# Reshaping a nanobody against a Stenotrophomonas Knr4/Smi1-like protein

A loop leucine, ringed by nanobody side chains, is the landmark of this site on the Knr4/Smi1-like domain-containing protein from Stenotrophomonas. Nearby lie an arginine-bearing loop and helices rich in charged residues. The structures here are computed, and every verdict on binding is a prediction from a modeled interface rather than a measurement.

Target sequence: MGMQPFAEWYPDSPLADVARRALTGTLDWCGVPGASEQAIVDAEKRLGVRLPKSYRDFLKVSNGFAMPGRFIDILLPVELIRPFGQDNEEIVQIRRELVVDPVVEAFEYHLDRAIQVSGTPQMGDDFILLDTHHSTALNECDAHLYSRVDIDWYASFAHLMAEKATFNL

Starting nanobody: QLQLVESGGGLVQAGGSMRLSCAASGTLTIDTMGWHRQAPGKQRELVAKINDYGAVYGDSVKGRFTISRDNTKNTVYLQMNSLKVEDTAVYYCAFVPDDDRFTEYWGQGTQVTVSS

Folding the sequences together gives this model.
């Protein structure tokens, strides 16, 4: 669901070739070389946020990932992560209108600022989102699995990945 | 070697104010500075943290507490206003080095007691 749109929208990305080959069943592992520290720092500057340690550590191992048949089947290269509101304005508006108390439901009210790290932009129903405005640890931030029916909270990117096991490294 | 020197704390009446500070000794570059607290019988919770991109606050202290830092001294400050009895806890400063080989360095903690 995310891999084919990703390959069509970002054909020059190294991950696009991996995604195309994964769709044909010719590839067992669907990673790419890790991001450099400078690529991560450039993304932090572009986004105006500090990325959490567990996500930074993942990026240093693989700058994006394609997993055919998984619930979350594409993790974005660090150069393509973006605020959720950039490509999902309708979803953001719908969710905001359902919020009763913006203080209690702060994540849903500010969904536009969450950092989208999975799914082809504007495509699909399921996203991994980082909430850089809330955390339980200094070097992390909350992670959320967004779907049409639910938003599941996790204390970090690592907690989300371990719980959902869509990523088999 | 990173050593944390905390100051402030003690007893204060509800509605009062108190300021905590914490300085890191050494030459490490610090990415994030912050405070946790733990009340008796409760799990430890993040109170506030600050990095180059701004501050993040726990839900229960937003609007009442302000975190700030002095990077030239590797020092973090927590201004606590409108204190409530529920703010009674041991407050721990914590520092995260810019190096990804370390998680968090913790202070020894300071007691804040808010009386009604």
């Amino acid at each position: 669901m995310g891999m084919q749109p990703f390959a069509e929208w970002y054909p020059d990305s190294p991950l696009a070739d991996v995604a195309r080959r994964a769709l044909t069943g010719t590839l067992d592992w669907c990673g790419v070389p890790g991001a450099s520290e400078q690529a991560i720092v450039d993304a932090e500057k572009r986004l105006g946020v500090r990325l959490p340690k567990s996500y930074r550590d993942f990026l240093k191992v693989s700058n994006g990932f394609a997993m055919p048949g998984r619930f979350i089947d594409i993790l974005l290269p660090v150069e393509l992560i973006r605020p959720f509101g950039q490509d999902n304005e309708e979803i953001v508006q719908i969710r905001r209108e359902l919020v009763v108390d913006p203080v209690v439901e702060a994540f849903e009210y500010h969904l536009d600022r969450a950092i989208q790290v999975s799914g082809t932009p504007q495509m699909g129903d399921d996203f991994i989102l980082l909430d850089t405005h809330h955390s339980t640890a200094l070097n992390e931030c909350d992670a959320h699995l967004y779907s049409r029916v639910d938003i599941d909270w996790y204390a970090s990117f690592a907690h989300l990945m371990a719980e959902k096991a869509t990523f088999n490294l | 070697q990173l050593q944390l020197v905390e100051s402030g704390g003690g007893l204060v009446q509800a509605g009062g104010s108190m300021r905590l500070s914490c300085a890191a000794s050494g030459t490490l570059t610090i990415d994030t500075m912050g405070w946790h607290r733990q009340a008796p019988g409760k799990q430890r919770e993040l109170v506030a943290k600050i990095n180059d991109y701004g501050a993040v606050y726990g839900d229960s202290v937003k609007g009442r507490f302000t975190i700030s830092r002095d990077n030239t001294k590797n020092t973090v400050y927590l201004q606590m206003n409108s204190l409530k009895v529920e703010d009674t806890a041991v407050y721990y400063c914590a520092f995260v080095p810019d190096d990804d080989r370390f998680t968090e360095y913790w202070g020894q903690g300071t007691q804040v007691t808010v009386s009604s």

Numbering runs sequentially along each chain, without an antibody scheme. The leucine is target Leu138, and the arginine is target Arg50. Each round is compared with the baseline, the best design so far.

## Round 1: Y53G and D98S

Binder Tyr53, in CDR2, rests on target Glu44, Gly48, Val49 and Arg50, while Asp98, in CDR3, has no regular partner. Replacing them with glycine and serine is predicted to impair binding. The variant cannot be placed reliably. The lost ring is the obvious suspect, although this round cannot separate the replacements.

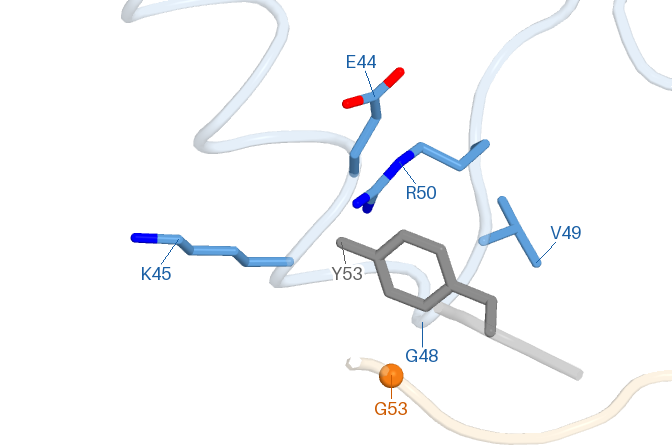
Y53G near target Glu44, Val49 and Arg50, with the old side chain in gray, the new residue in orange and target residues in blue. Dashes in these pictures mark polar contacts in a single prediction; the text counts only contacts that most of the models share.

## Round 2: F95Q

Glutamine replaces CDR3 Phe95, which only grazes target Leu138. The change is predicted to destabilize the complex, and no trustworthy pose emerges. So faint a contact hardly explains this; the ring may instead support the nanobody's own structure.

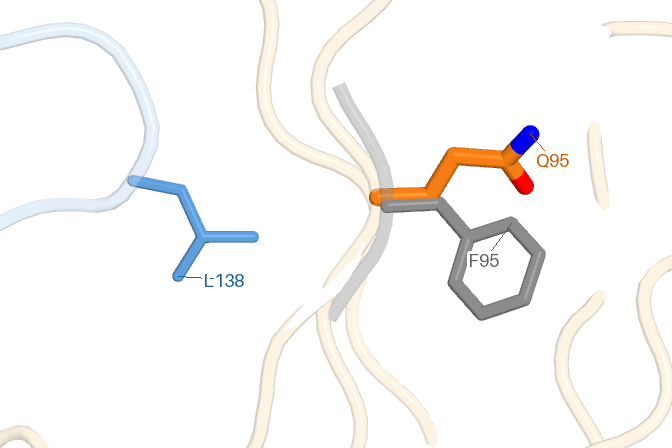
F95Q beside target Leu138, with the variant laid onto the earlier design's pose.

## Round 3: Y53A

Binder Tyr53 alone is now cut back to alanine, removing the ring that covers target Glu44 and Gly48 through Arg50. Binding is predicted to diminish. The variant's placement is uncertain, but a methyl group presumably cannot cover such a broad patch.

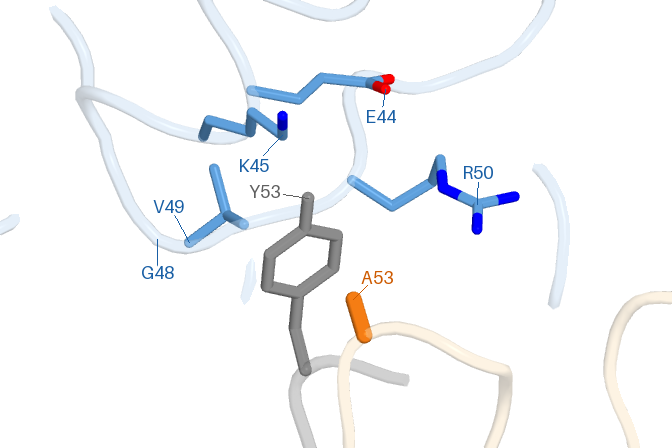
Y53A opposite target Glu44, Lys45, Gly48, Val49 and Arg50.

## Round 4: F102D

CDR3 Phe102 brushes target Lys53 and Asn139. An aspartate in its place is predicted to improve binding, and F102D joins the baseline. Asp102 settles against target Lys53, though it also comes near the like-charged Asp57. A small acid probably suits this lysine- and arginine-bearing helix better than a poorly engaged aromatic ring.

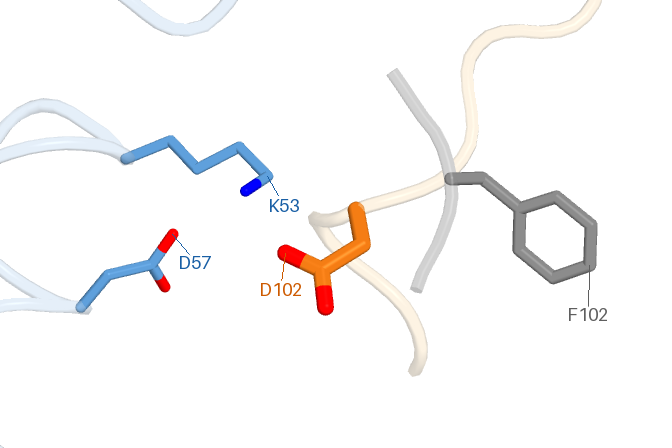
F102D alongside target Lys53 and Asp57.

## Round 5: V56A

Alanine replaces CDR2 Val56, which leans on target His133 and His134. The replacement is predicted to be damaging. Ala56 still meets His133 but no longer reaches His134, suggesting that valine's branched shape helps it fit against both rings.

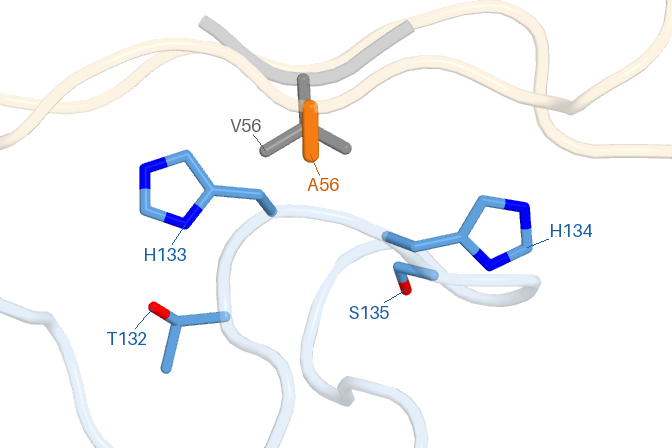
V56A against the target loop from Thr132 to Ser135.

## Round 6: K49W

CDR2 Lys49 lies along target Leu138 and hydrogen-bonds to Ser135 and the backbone of Ala137, Leu138 and Glu140. Tryptophan here is predicted to destabilize the complex severely.

Trp49 touches target Val49 and Leu138 but makes none of those bonds, and the nanobody shifts. In its framework, His36 gains hydrogen bonds to target Ser135 and the Ala137 backbone, while Leu46 leaves Thr136 and Ala137. These new bonds seem poor compensation for an ammonium group that can gather several loop oxygens around itself.

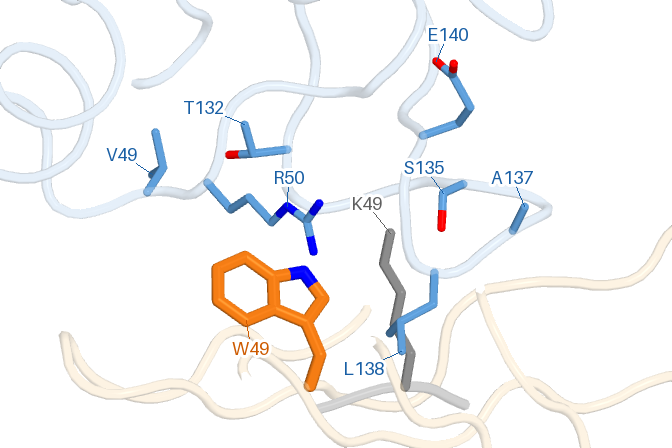
K49W among target Val49, Ser135, Ala137, Leu138 and Glu140.

## Round 7: T32I

CDR1 Thr32, another neighbor of target Leu138, becomes isoleucine. This is predicted to boost binding and is carried forward with F102D. Ile32 keeps Leu138 and also reaches target Arg50, while binder Arg101 gains a backbone hydrogen bond to target Asn139. The larger, nonpolar side chain likely fills space between the two target loops.

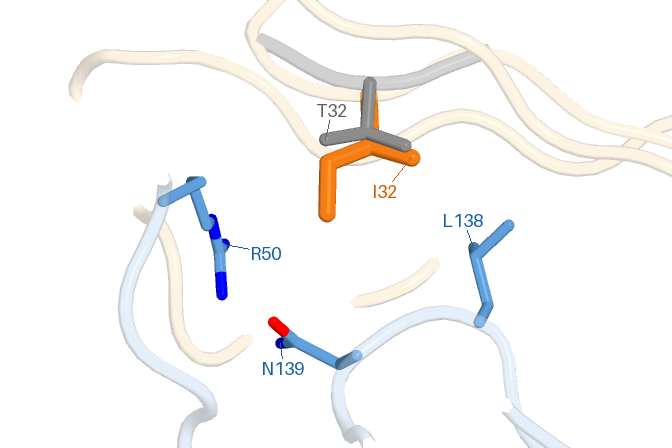
T32I with target Arg50, Leu138 and Asn139.

## Round 8: K49H and Y53D

Histidine replaces binder Lys49, the hydrogen-bond donor to the target's Leu138 loop, and aspartate replaces Tyr53, which now covers target Gly48, Val49 and Arg50. Together they are predicted to be highly damaging. There is no dependable pose to inspect. Histidine probably lacks lysine's reach and aspartate lacks tyrosine's surface, but their shares of the loss are unknown.

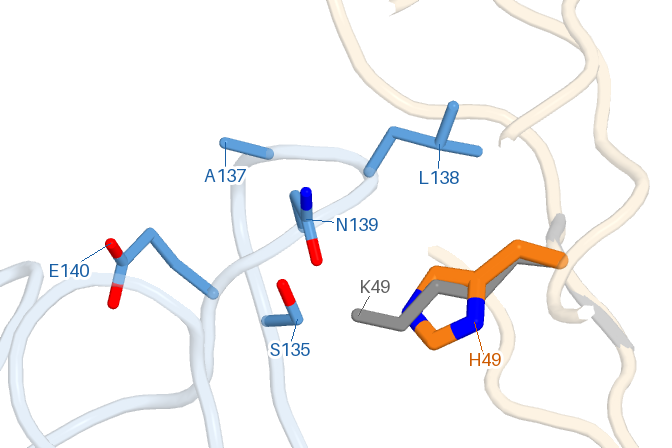
K49H near target Ser135 and Ala137 through Glu140, with the variant laid onto the earlier design's pose.

## Round 9: V96E

CDR3 Val96 sits against target Leu138. Glutamate at this position is predicted to impair binding sharply, and the nanobody's orientation becomes uncertain. A plausible cost is stripping water from a carboxylate to hold it beside a leucine.

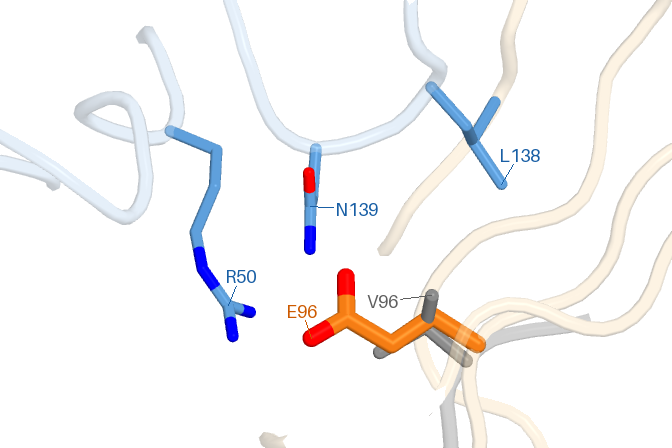
V96E near target Arg50, Leu138 and Asn139.

## Round 10: Y53G

Glycine at binder position 53 returns on its own, removing the tyrosine from target Gly48, Val49 and Arg50. The complex is predicted to be destabilized. Gly53 keeps no consistent contact with the target, which supports the idea that the ring itself holds this patch.

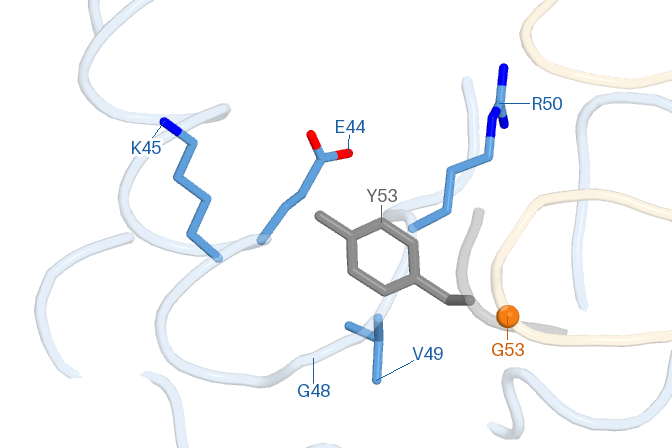
Y53G facing target Glu44, Lys45 and Gly48 through Arg50.

## Round 11: V96W

Tryptophan now takes the place of binder Val96 beside target Leu138. Predicted binding diminishes greatly, with no convincing pose. Since a charged residue and a bulky aromatic both fare badly, this position appears to prefer something compact and nonpolar.

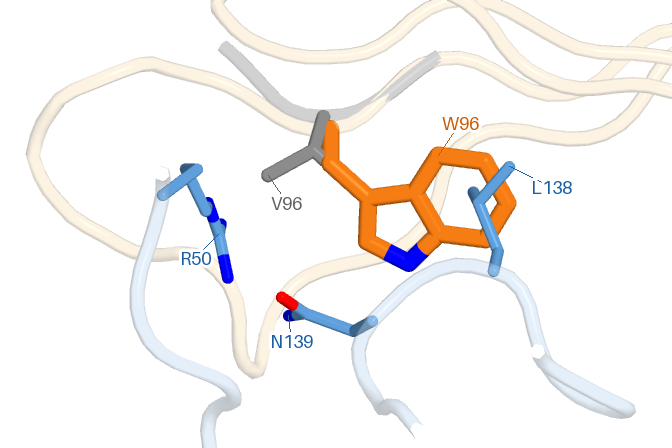
V96W beside target Arg50, Leu138 and Asn139, with the variant laid onto the earlier design's pose.

## Round 12: V56R

Binder Val56, still against target His133 and His134, becomes arginine. This is predicted to impair binding. Arg56 rests on His133 and hydrogen-bonds to it and to the target's Thr132 backbone, yet like alanine it gives up His134. Its polar bonds may not repay that loss and the cost of ordering a long, flexible side chain.

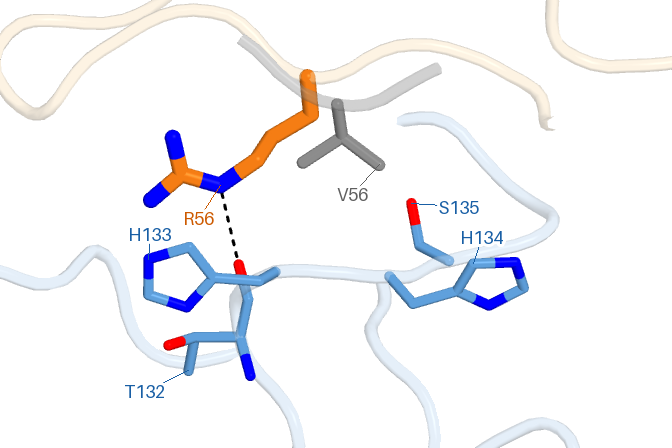
V56R with target Thr132, His133, His134 and Ser135.

## Round 13: I32L and N51D

Binder Ile32 spans target Arg50 and Leu138, while CDR2 Asn51 scarcely reaches Arg50. Changing them to leucine and aspartate is predicted to be advantageous, and both enter the baseline.

Leu32 keeps those partners and adds target Asn139, and Asp51 now rests against Arg50, although binder Val96 loses its contact with Leu138. Leucine's shape may fit better, and an acid should complement the arginine even without a modeled salt bridge. Neither replacement can be credited separately.

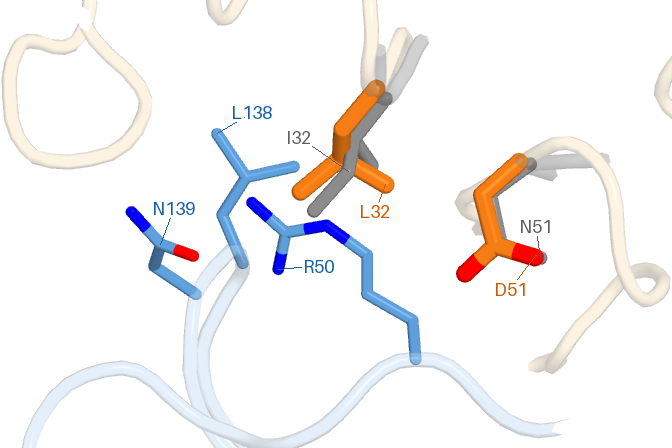
I32L and N51D around target Arg50, Leu138 and Asn139.

## Round 14: K49W and R101H

Tryptophan again replaces binder Lys49 at the target's Leu138 loop, and histidine replaces CDR3 Arg101. That arginine forms salt bridges with target Glu37 and Glu44 and backbone hydrogen bonds with Arg56 and Asn139, despite the nearby positive charges of Arg50 and Arg56.

The pair is predicted to destabilize the complex greatly, and no reliable arrangement is found. Histidine is probably too short and too weakly charged to bridge the glutamates, but K49W alone already carries a large penalty, so the cost of R101H remains open.

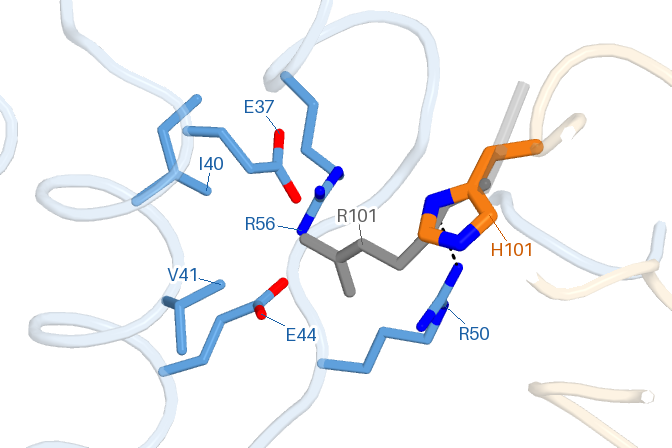
R101H amid target Glu37, Glu44, Arg50 and Arg56.

## Round 15: L32D and D102K

Aspartate replaces binder Leu32, which touches target Arg50, Leu138 and Asn139. Lysine replaces binder Asp102, which lies against target Lys53 and by now forms salt bridges with Arg56 and Lys60. The combination is predicted to be severely damaging, and its geometry is unresolved. Either a charge beside Leu138 or repulsion from the helix's basic residues could be responsible, or both.

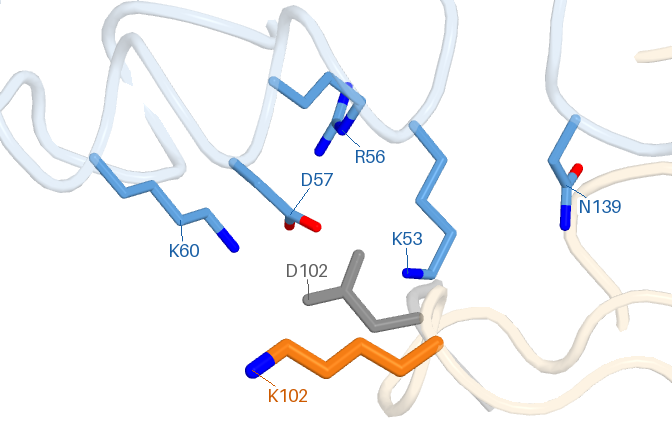
D102K opposite target Lys53, Arg56, Asp57 and Lys60.

## Round 16: D31W

CDR1 Asp31 lies against target Arg50 and forms a salt bridge with it. Replacement by tryptophan is predicted to diminish binding. Trp31 touches target Arg50 and Arg56 but offers no opposing charge. Binder Lys49 also loses its hydrogen bond to the target's Ala137 backbone, and binder Arg101 no longer rests on Arg56. The ion pair seems worth more here than added surface.

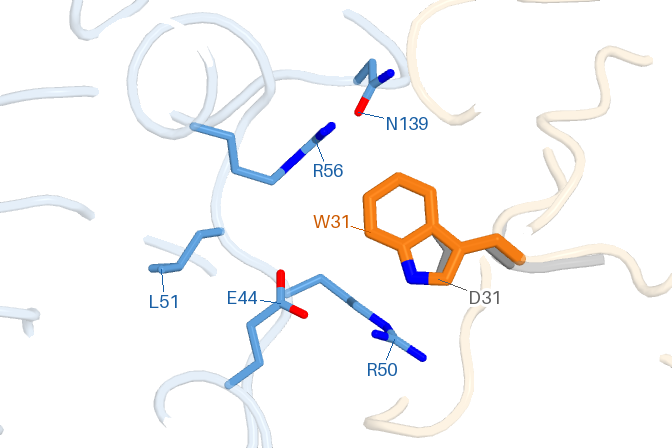
D31W near target Glu44, Arg50, Arg56 and Asn139.

## Round 17: Y53R

Arginine replaces binder Tyr53 over target Glu44, Gly48, Val49 and Arg50. The prediction is a destabilized complex. Arg53 gains a salt bridge to Glu44 and still touches Val49 and Arg50, but it loses Gly48 and brings positive charge beside Arg50.

Elsewhere, binder His36 engages target Ser135 through Ala137, while binder Leu46 leaves Ser135 and Thr136 and binder Asp31 no longer presses against Arg50. Repulsion and the missing ring probably outweigh the new bridge.

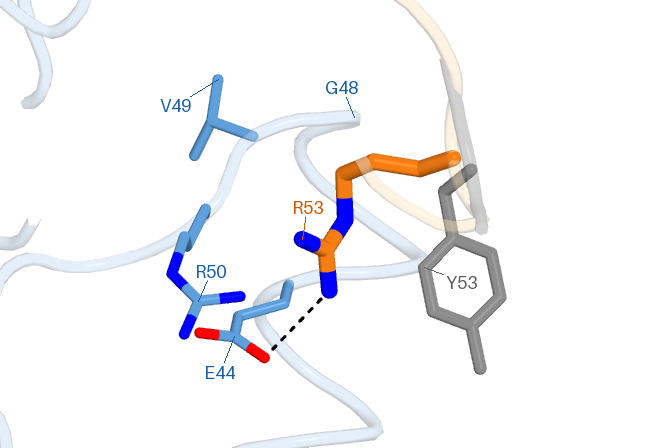
Y53R at target Glu44, Gly48, Val49 and Arg50, with the old binder laid onto the new pose.

## Round 18: Y53D

Binder Tyr53, on the same target patch of Glu44 and Gly48 through Arg50, becomes aspartate. This is predicted to impair binding. Asp53 finds no lasting partner, and binder Asp31 and Asp51 both lose their close fit against Arg50. The acid is likely too short for the patch and may be repelled by Glu44.

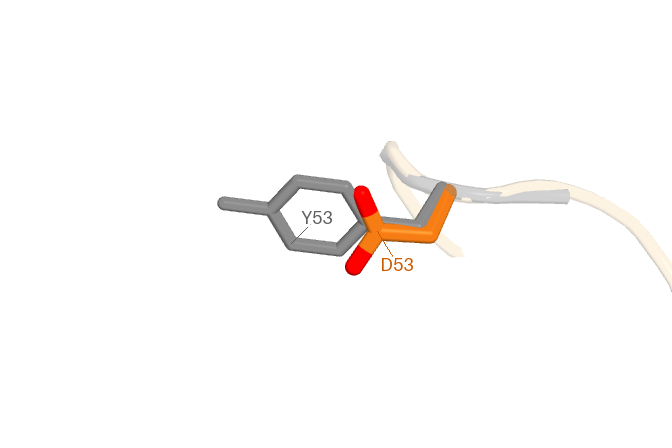
Y53D, with the old binder laid onto the new pose and no target residue close enough to be drawn.

## What this target wants from a binder

The best design overall is the baseline from round 13, which differs from the start by T32L, N51D and F102D. Together these replacements are predicted to improve binding greatly, and the interface is modeled with confidence.

Final nanobody: QLQLVESGGGLVQAGGSMRLSCAASGTLTIDLMGWHRQAPGKQRELVAKIDDYGAVYGDSVKGRFTISRDNTKNTVYLQMNSLKVEDTAVYYCAFVPDDDRDTEYWGQGTQVTVSS

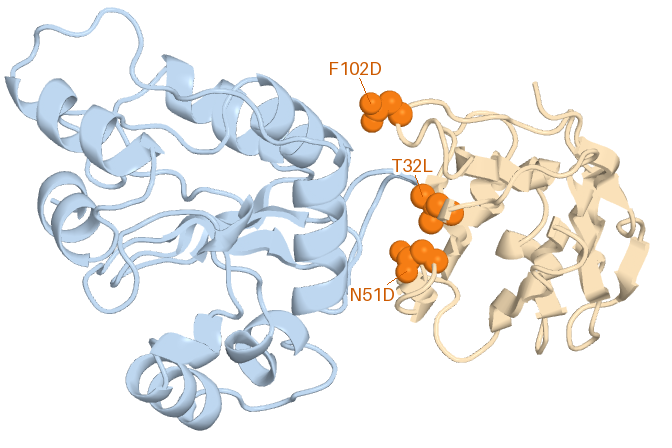
The whole final complex, with the target in pale blue, the binder in pale orange and the side chains that differ from the start as orange spheres.

Around target Leu138, the predictions favor moderately sized nonpolar side chains: leucine or isoleucine at binder position 32, and valine rather than glutamate or tryptophan at 96, although that valine's direct contact is absent from the final model. Binder His36, Leu46 and Glu104 also surround the leucine but are untested. Along the same target loop, the preference is for lysine at binder position 49, donating hydrogen bonds, and valine at 56, fitting against His133 and His134.

Around target Arg50, the models favor the broad ring of binder Tyr53 over every smaller or charged alternative tried, together with aspartate at 31 and possibly at 51. On the helices they favor complementary charge, with binder Asp102 facing target Lys53, Arg56 and Lys60. Binder Arg101 pairs with target Glu37 and Glu44, though its contribution is never isolated.

The predictions argue against placing acids beside target Leu138, forcing tryptophan into binder positions 31, 49 or 96, and trimming binder Tyr53 or Val56. They also caution against trading a close fit for a new hydrogen bond or salt bridge, since arginine gains such bonds at both 53 and 56 and is still predicted to diminish binding.